# Nanobody substitutions against an NAD(P)-dependent oxidoreductase

The target is an NAD(P)-dependent oxidoreductase from Gammaproteobacteria.

Target sequence: MTHRQKKIGFIGIGLMGKPMCLRLLAAGFSVTVWNRSAAKLKPVLDAGATAATSVADLVRQSDVLLLCLADTAVVEMISRTQIFPHVTANTLMIDLSSIAPEATRQLADEAQQVGARWVDAPVSGGTKGAESGTLAIMAGG

Starting nanobody, numbered sequentially like the target: QVQLQESGGGLVQAGGSLRLSCAVSGITDDDYYGYWYRQAPGKQRELVAIISRGIPPFYADSAKGRFTISRDNTKNTVYLQMDNLKPEDTAVYYCNAYIDDAYYWGQGTQVTVSS

Predicted structure:
């Protein structure tokens, strides 16, 4: 068992999400994962992650949500239909996806309305920078 | 090689219905995001609906309540049922899919709604 107290939900284990999730697991975080294609979860499950059966269940058990999803439309869909209805107070959402700036502003406002905080930390330029920023945000919060 | 082919467009009277089909071929993984987009003359392409396994379908506000996205996994076909059509629904409708970390687009099908 790790000494880290925050429960991390990681949504989207694709080309960019997988290495980031593996780094969090190696750092000792407890991570619950979900991906559209469940077959893509195997590497992170082998590294100690726990699979969620639905995004809603993942959201309800997480203090910090990391999103690394395909595009703006998918981030908007999952946030509005699967995340925001189930967020509890003080949930920190960190979007690692590369989405349109207008959509980020709108989603950040919507998150605030449900008592959550939205932070944009895209993985462009590598997962090491995004990992460092994510850890700093979690320590500050 | 992955290919998307739309069909079912045409001319329809206001208040009428159409069903668009998008046949998806050349895939080895049927676990994908399926999208319908549309583009009216002089306007930007806009999202209409998204379908994915394990998540309820998502609709843009302009489509909600009138359009239904669905898929038939045995035929690898994504559908858009359009009811109560209005002249402002006139556009080229595009099928799009995100499969195995890549996007694929159809060539589009014209829908024209007369008043």
């Amino acid at each position: 068992m790790t000494h880290r107290q925050k429960k991390i939900g990681f949504i989207g284990i694709g080309l960019m999400g997988k290495p980031m999730c593996l780094r969090l697991l190696a750092a000792g975080f407890s991570v619950t994962v979900w991906n559209r294609s469940a077959a893509k979860l195997k590497p992170v499950l082998d590294a100690g992650a726990t699979a969620a059966t639905s995004v809603a269940d993942l959201v309800r058990q997480s203090d910090v949500l990391l999103l690394c999803l395909a595009d703006t439309a998918v981030v908007e869909m999952i946030s509005r239909t699967q995340i925001f209805p189930h967020v509890t107070a003080n949930t920190l959402m960190i979007d690692l996806s590369s989405i349109a700036p207008e959509a980020t502003r709108q989603l950040a406002d919507e998150a605030q309305q449900v008592g959550a905080r939205w932070v944009d930390a895209p993985v462009s330029g590598g997962t090491k920078g995004a990992e460092s920023g994510t850890l700093a945000i979690m320590a500050g919060g | 090689q992955v290919q998307l082919q739309e069909s079912g467009g045409g001319l329809v009277q206001a208040g009428g219905s159409l069903r668009l089909s998008c046949a998806v071929s050349g895939i080895t993984d049927d676990d994908y995001y399926g999208y319908w987009y549309r583009q009216a003359p002089g306007k930007q392409r806009e999202l209409v609906a998204i379908i994915s396994r394990g998540i309820p379908p998502f609709y843009a506000d302009s489509a909600k309540g009138r359009f239904t996205i669905s898929r038939d996994n045995t035929k690898n076909t994504v559908y858009l049922q359009m009811d109560n059509l209005k002249p402002e629904d006139t556009a080229v409708y595009y099928c799009n899919a995100y499969i195995d970390d890549a996007y694929y687009w159809g060539q589009g099908t014209q829908v024209t709604v007369s008043s």

All structures here are models, and every verdict on binding is computed from them rather than measured.

## Y to T at position 35

With Y to T at position 35, in CDR1, predicted binding is far weaker. The tyrosine hydrogen-bonds to target D71 and rests against target V74, whereas the candidate has no reliable placement. Threonine keeps a hydroxyl but is probably too short to deliver it.

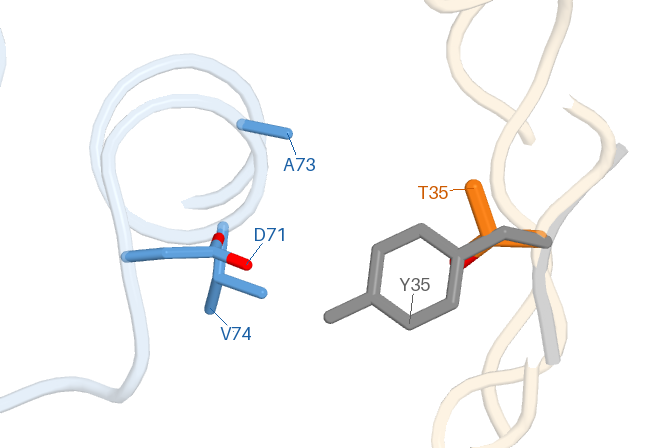
Y to T at position 35 near target D71, A73 and V74, with the old side chain gray, the new one orange and target residues blue. Only one of the repeated predictions is pictured each time, with dashes for its possible hydrogen bonds; the text goes by what most predictions agree on, which may be fewer bonds.

## Substitutions at positions 32, 35, 52 and 98

Combining Y to W at position 32, Y to F at 35, S to D at 52 and Y to V at 98 gives a much poorer predicted binder, with an uncertain pose. In the incumbent, Y32 and S52 only graze target R36, and Y98 lies against target A70. F35 cannot hydrogen-bond to target D71, but no single substitution can be blamed.

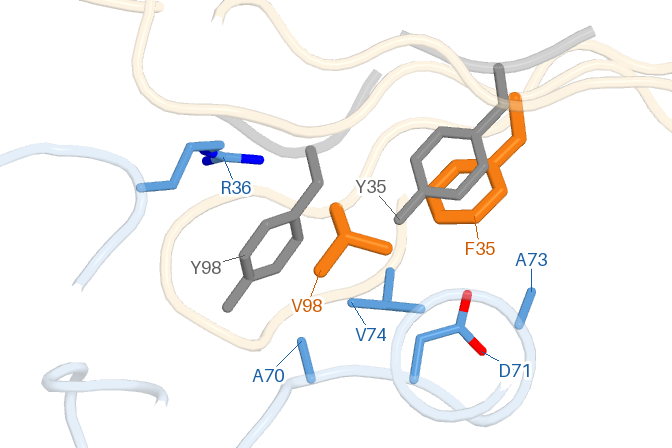
Y to F at position 35 and Y to V at 98, near target A70, D71 and V74.

## G to D at position 54

G to D at position 54, in CDR2, leaves predicted binding about the same. Neither residue makes lasting contact with the target, and the starting design remains the incumbent.

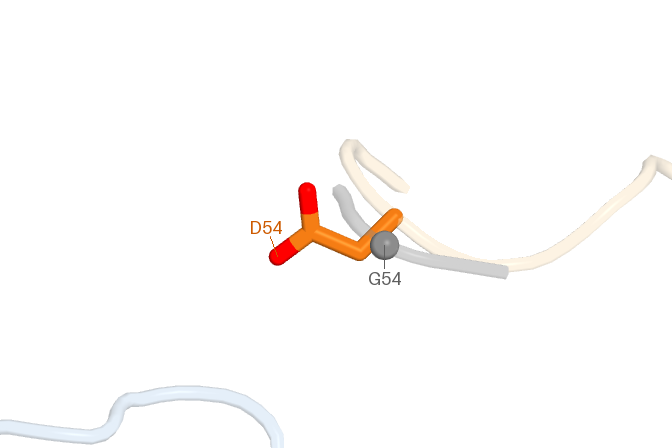
G to D at position 54, with no target residue close enough to draw.

## S to I at position 52

The modelled interaction is essentially unchanged by S to I at position 52, which is not kept. Serine only brushes target R36, while isoleucine settles against R36, V74 and M77. Elsewhere, binder Y33 trades target M77 for A70, binder D101 swaps its salt bridge to target K40 for a hydrogen bond to the L15 backbone, and binder D31 loses its backbone hydrogen bond to R36. Gains and losses appear to cancel.

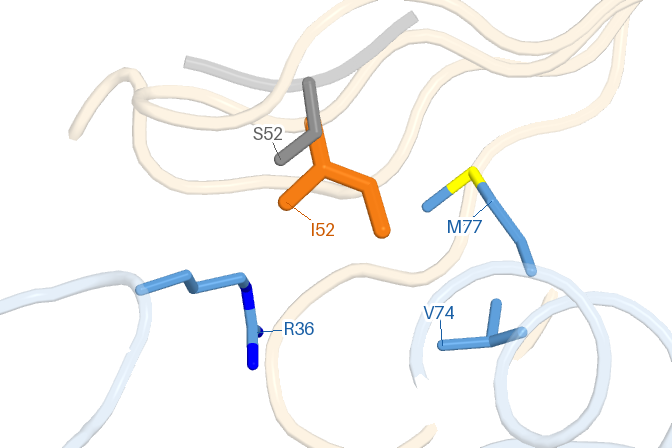
S to I at position 52, beside target R36, V74 and M77.

## D to F at position 101

After D to F at position 101, in CDR3, the modelled interaction gets weaker. The salt bridge to target K40 gives way to ring contacts with target G14 and L15. Binder D31 gains a hydrogen bond to the target's S37 backbone, and binder Y33 again trades M77 for A70. The new contacts apparently fail to repay the lost charge pair.

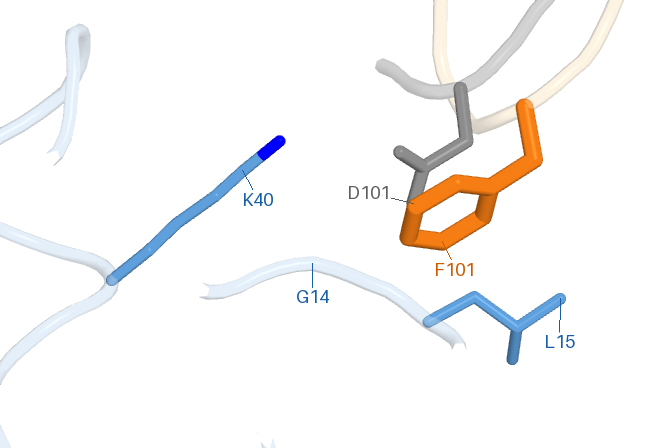
D to F at position 101, with target G14, L15 and K40.

## I to S at position 55

I to S at position 55, in CDR2, makes a far poorer predicted binder. Isoleucine nestles against target W34, on a strand, and Q82, on a helix. Small, polar serine probably cannot cover that surface, and the model finds no dependable pose.

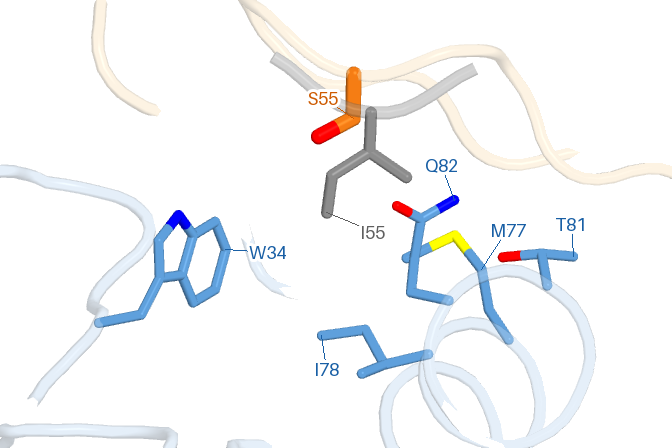
I to S at position 55, overlaid on the incumbent's pose near target W34, M77 and Q82.

## I to H at position 55

Predicted binding is much weaker with I to H at position 55, and the placement is unresolved. Histidine has bulk, but its flat, polar ring seems a poor replacement for branched hydrocarbon beside target W34.

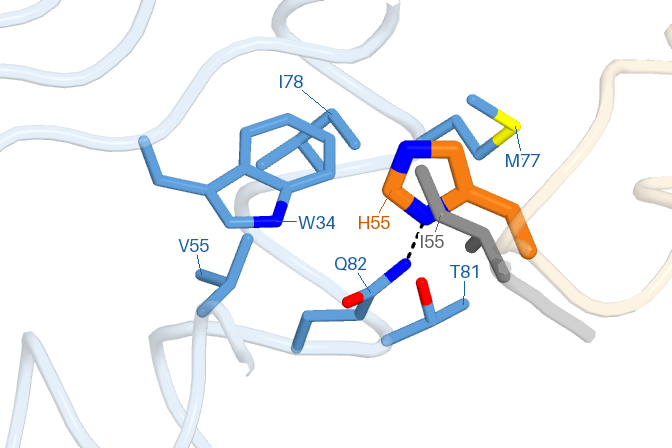
I to H at position 55, among target W34, M77, I78 and Q82.

## Substitutions at positions 29, 32, 33 and 50

This candidate joins D to S at position 29, Y to T at 32, Y to V at 33 and I to F at 50, and the modelled interaction gets far weaker. Binder D29 and Y32 are peripheral, but Y33 spans target R36, V74 and M77, and I50 meets target A73 and M77. Shrinking one central residue and enlarging another may spoil the fit, though without a trustworthy pose the cause stays open.

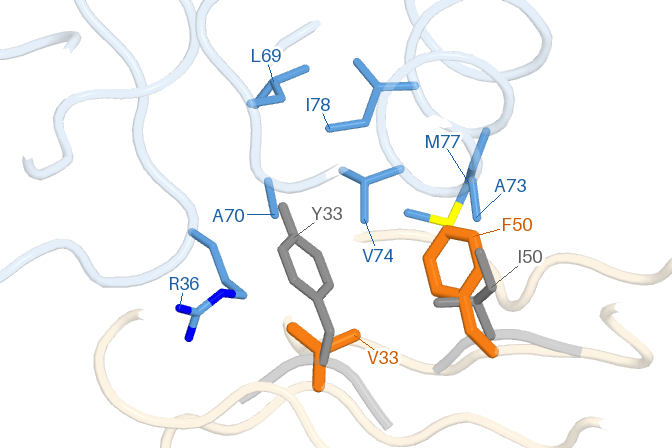
Y to V at position 33 and I to F at 50, overlaid on the incumbent's pose near target R36, A73, V74 and M77.

## Y to I at position 35

I to Y differs in both size and polarity, and with Y to I at position 35 predicted binding is far weaker. No convincing complex emerges. Isoleucine could suit target V74 but offers D71 no hydrogen bond. Together with the threonine result, this suggests a need for both reach and a hydroxyl.

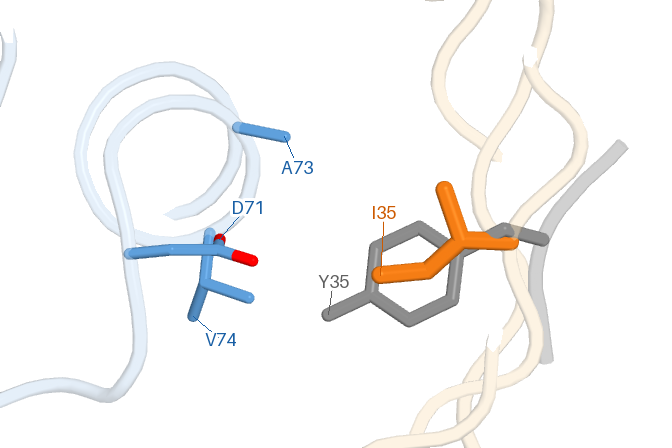
Y to I at position 35, near target D71, A73 and V74.

## Y to T at position 33

The modelled interaction gets much weaker with Y to T at position 33, in CDR1. The tyrosine ring links the target's R36 loop to helical V74 and M77. Threonine is probably too small to span them, and its pose is unsettled.

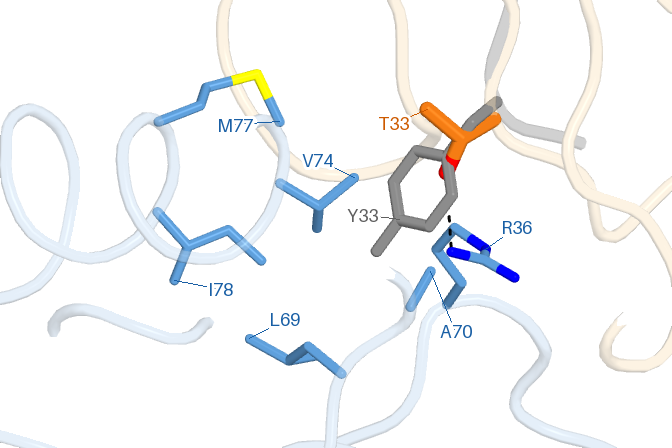
Y to T at position 33, facing target R36, V74 and M77.

## Y to G at position 98

Y to G at position 98, in CDR3, yields a much poorer predicted binder, with no credible placement. Glycine removes the ring that covers target A70 and may also loosen the binder's loop.

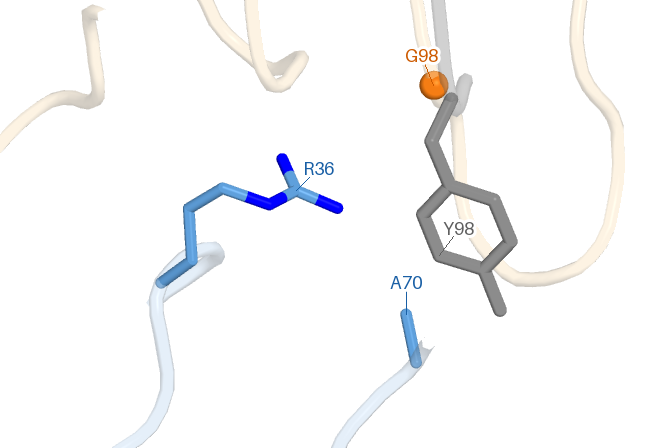
Y to G at position 98, near target R36 and A70.

## Substitutions at positions 31, 34, 58 and 102

With D to N at position 31, G to A at 34, F to D at 58 and A to T at 102, predicted binding is stronger. This candidate becomes the incumbent.

In CDR1, N31 keeps the backbone hydrogen bond to target R36, adds a bond to that residue's backbone, and leans on R36 instead of S37. In CDR2, D58 retains contact with target M77 and forms a salt bridge to R80, despite the like charge of nearby E76. Binder positions 34 and 102 make no steady contact before or after.

Binder Y35 also shifts from target V74 to A73, framework L47 reaches A73, and I50 gains V74, while Y103 loses its hydrogen bond to the A70 backbone. The new polar pairings plausibly help, but credit belongs to the whole set.

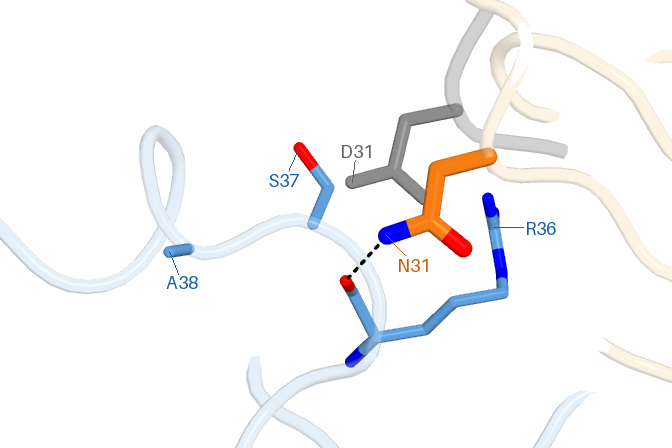
D to N at position 31, beside target R36, S37 and A38.

## Y to F at position 98

Y to F at position 98 produces a better predicted binder and is carried forward. Both rings lie against target A70, so the contacts do not explain the gain. Given the glycine result, the ring seems to matter, while the hydroxyl may be a burden beside a nonpolar alanine.

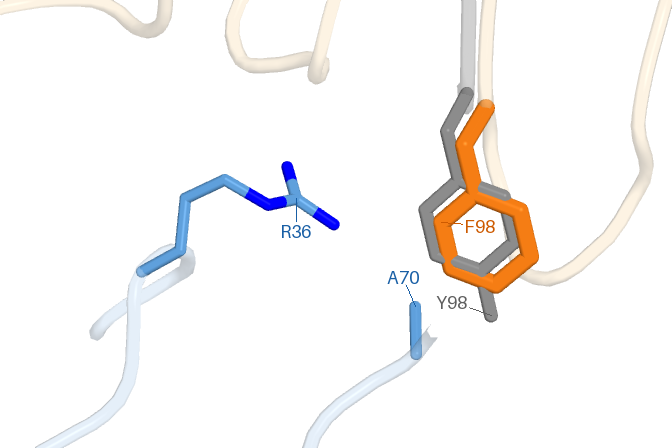
Y to F at position 98, near target R36 and A70.

## Substitutions at positions 32, 33, 101 and 103

When Y to Q at position 32, Y to W at 33, D to M at 101 and Y to F at 103 come together, predicted binding is far weaker and the pose is in doubt. M101 cannot form the salt bridge to target K40, F103 lacks the hydroxyl that bonds to target D71, and W33 may crowd the interface. Their effects cannot be separated.

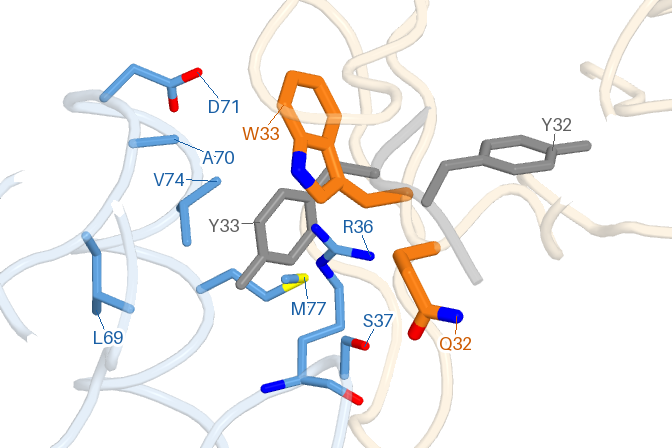
Y to W at position 33 and Y to Q at 32, overlaid on the incumbent's pose near target R36, V74 and M77.

## I to E at position 50

I to E at position 50, in CDR2, makes the modelled interaction far weaker. Isoleucine sits on the target's hydrophobic helix face, formed by A73, V74 and M77. Burying a carboxylate there is probably costly, and the candidate finds no secure placement.

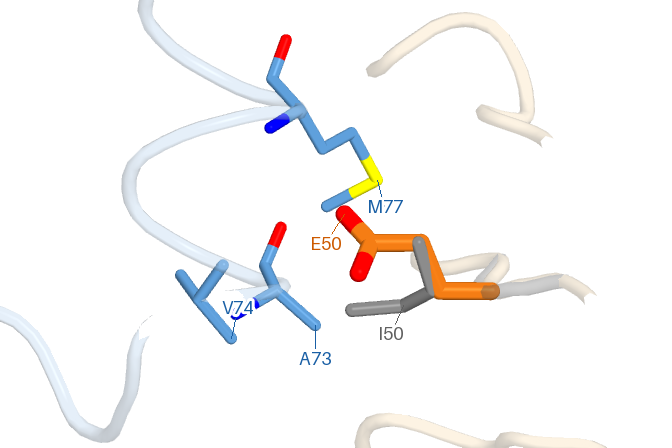
I to E at position 50, overlaid on the incumbent's pose against target A73, V74 and M77.

## I to V at position 55

The candidate with I to V at position 55 is a far poorer predicted binder, lacking a dependable pose. The incumbent's isoleucine touches target W34, M77 and Q82, and valine is just a methylene smaller. Alongside serine and histidine, this suggests that shape matters here as well as hydrophobicity.

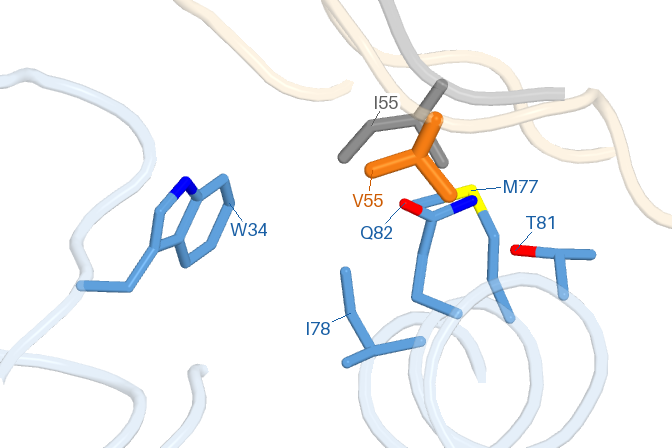
I to V at position 55, overlaid on the incumbent's pose near target W34, M77 and Q82.

## G to D at position 54

On the current incumbent, G to D at position 54 makes predicted binding stronger, and it is kept. Neither residue steadily touches the target, so contacts offer no explanation. The same substitution was neutral in the starting design, which suggests that its effect depends on the surrounding sequence.

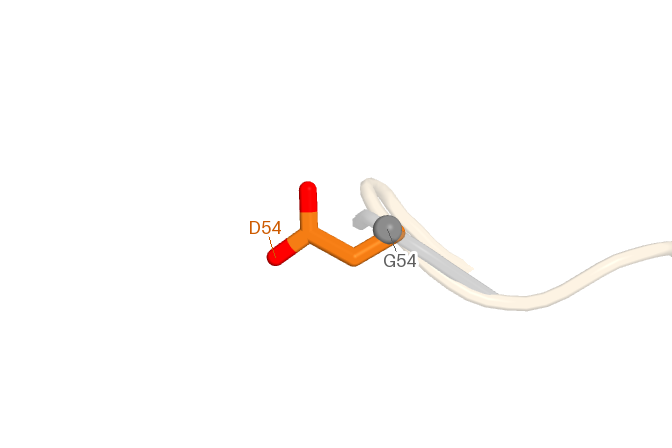
G to D at position 54, with no target residue near enough to draw.

## The resulting design

The best design carries N31, A34, D54, D58, F98 and T102. Its predicted binding is far stronger than the starting design's, and its interface is modelled with confidence.

Final sequence: QVQLQESGGGLVQAGGSLRLSCAVSGITDDNYYAYWYRQAPGKQRELVAIISRDIPPDYADSAKGRFTISRDNTKNTVYLQMDNLKPEDTAVYYCNAFIDDTYYWGQGTQVTVSS

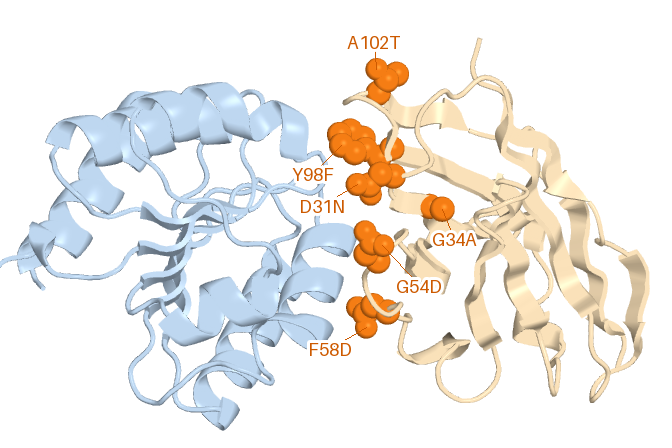
The final complex, with the target pale blue, the binder pale orange and side chains that differ from the start as orange spheres.

## What the predictions favor

The predictions favor close nonpolar cover of the target's helix. Binder I50 covers A73, V74 and M77, while I55 fits against W34, M77, I78 and Q82. Aromatic rings are preferred nearby: binder Y33 across target R36, V74 and M77, Y35 with its hydroxyl on target D71, and F98 over target A70.

Around this core, the favored design pairs binder D101 with target K40, D58 with R80, N31 with R36, and Y103 with D71. The last three pairings are never tested in isolation. D54 helps in this background without a visible contact.

The models argue against small side chains at binder positions 33, 35 and 98, a negative charge at 50, a phenyl ring in place of the acid at 101, and even a conservative trim of I55. Added contacts need not improve predicted binding when existing ones are lost in exchange.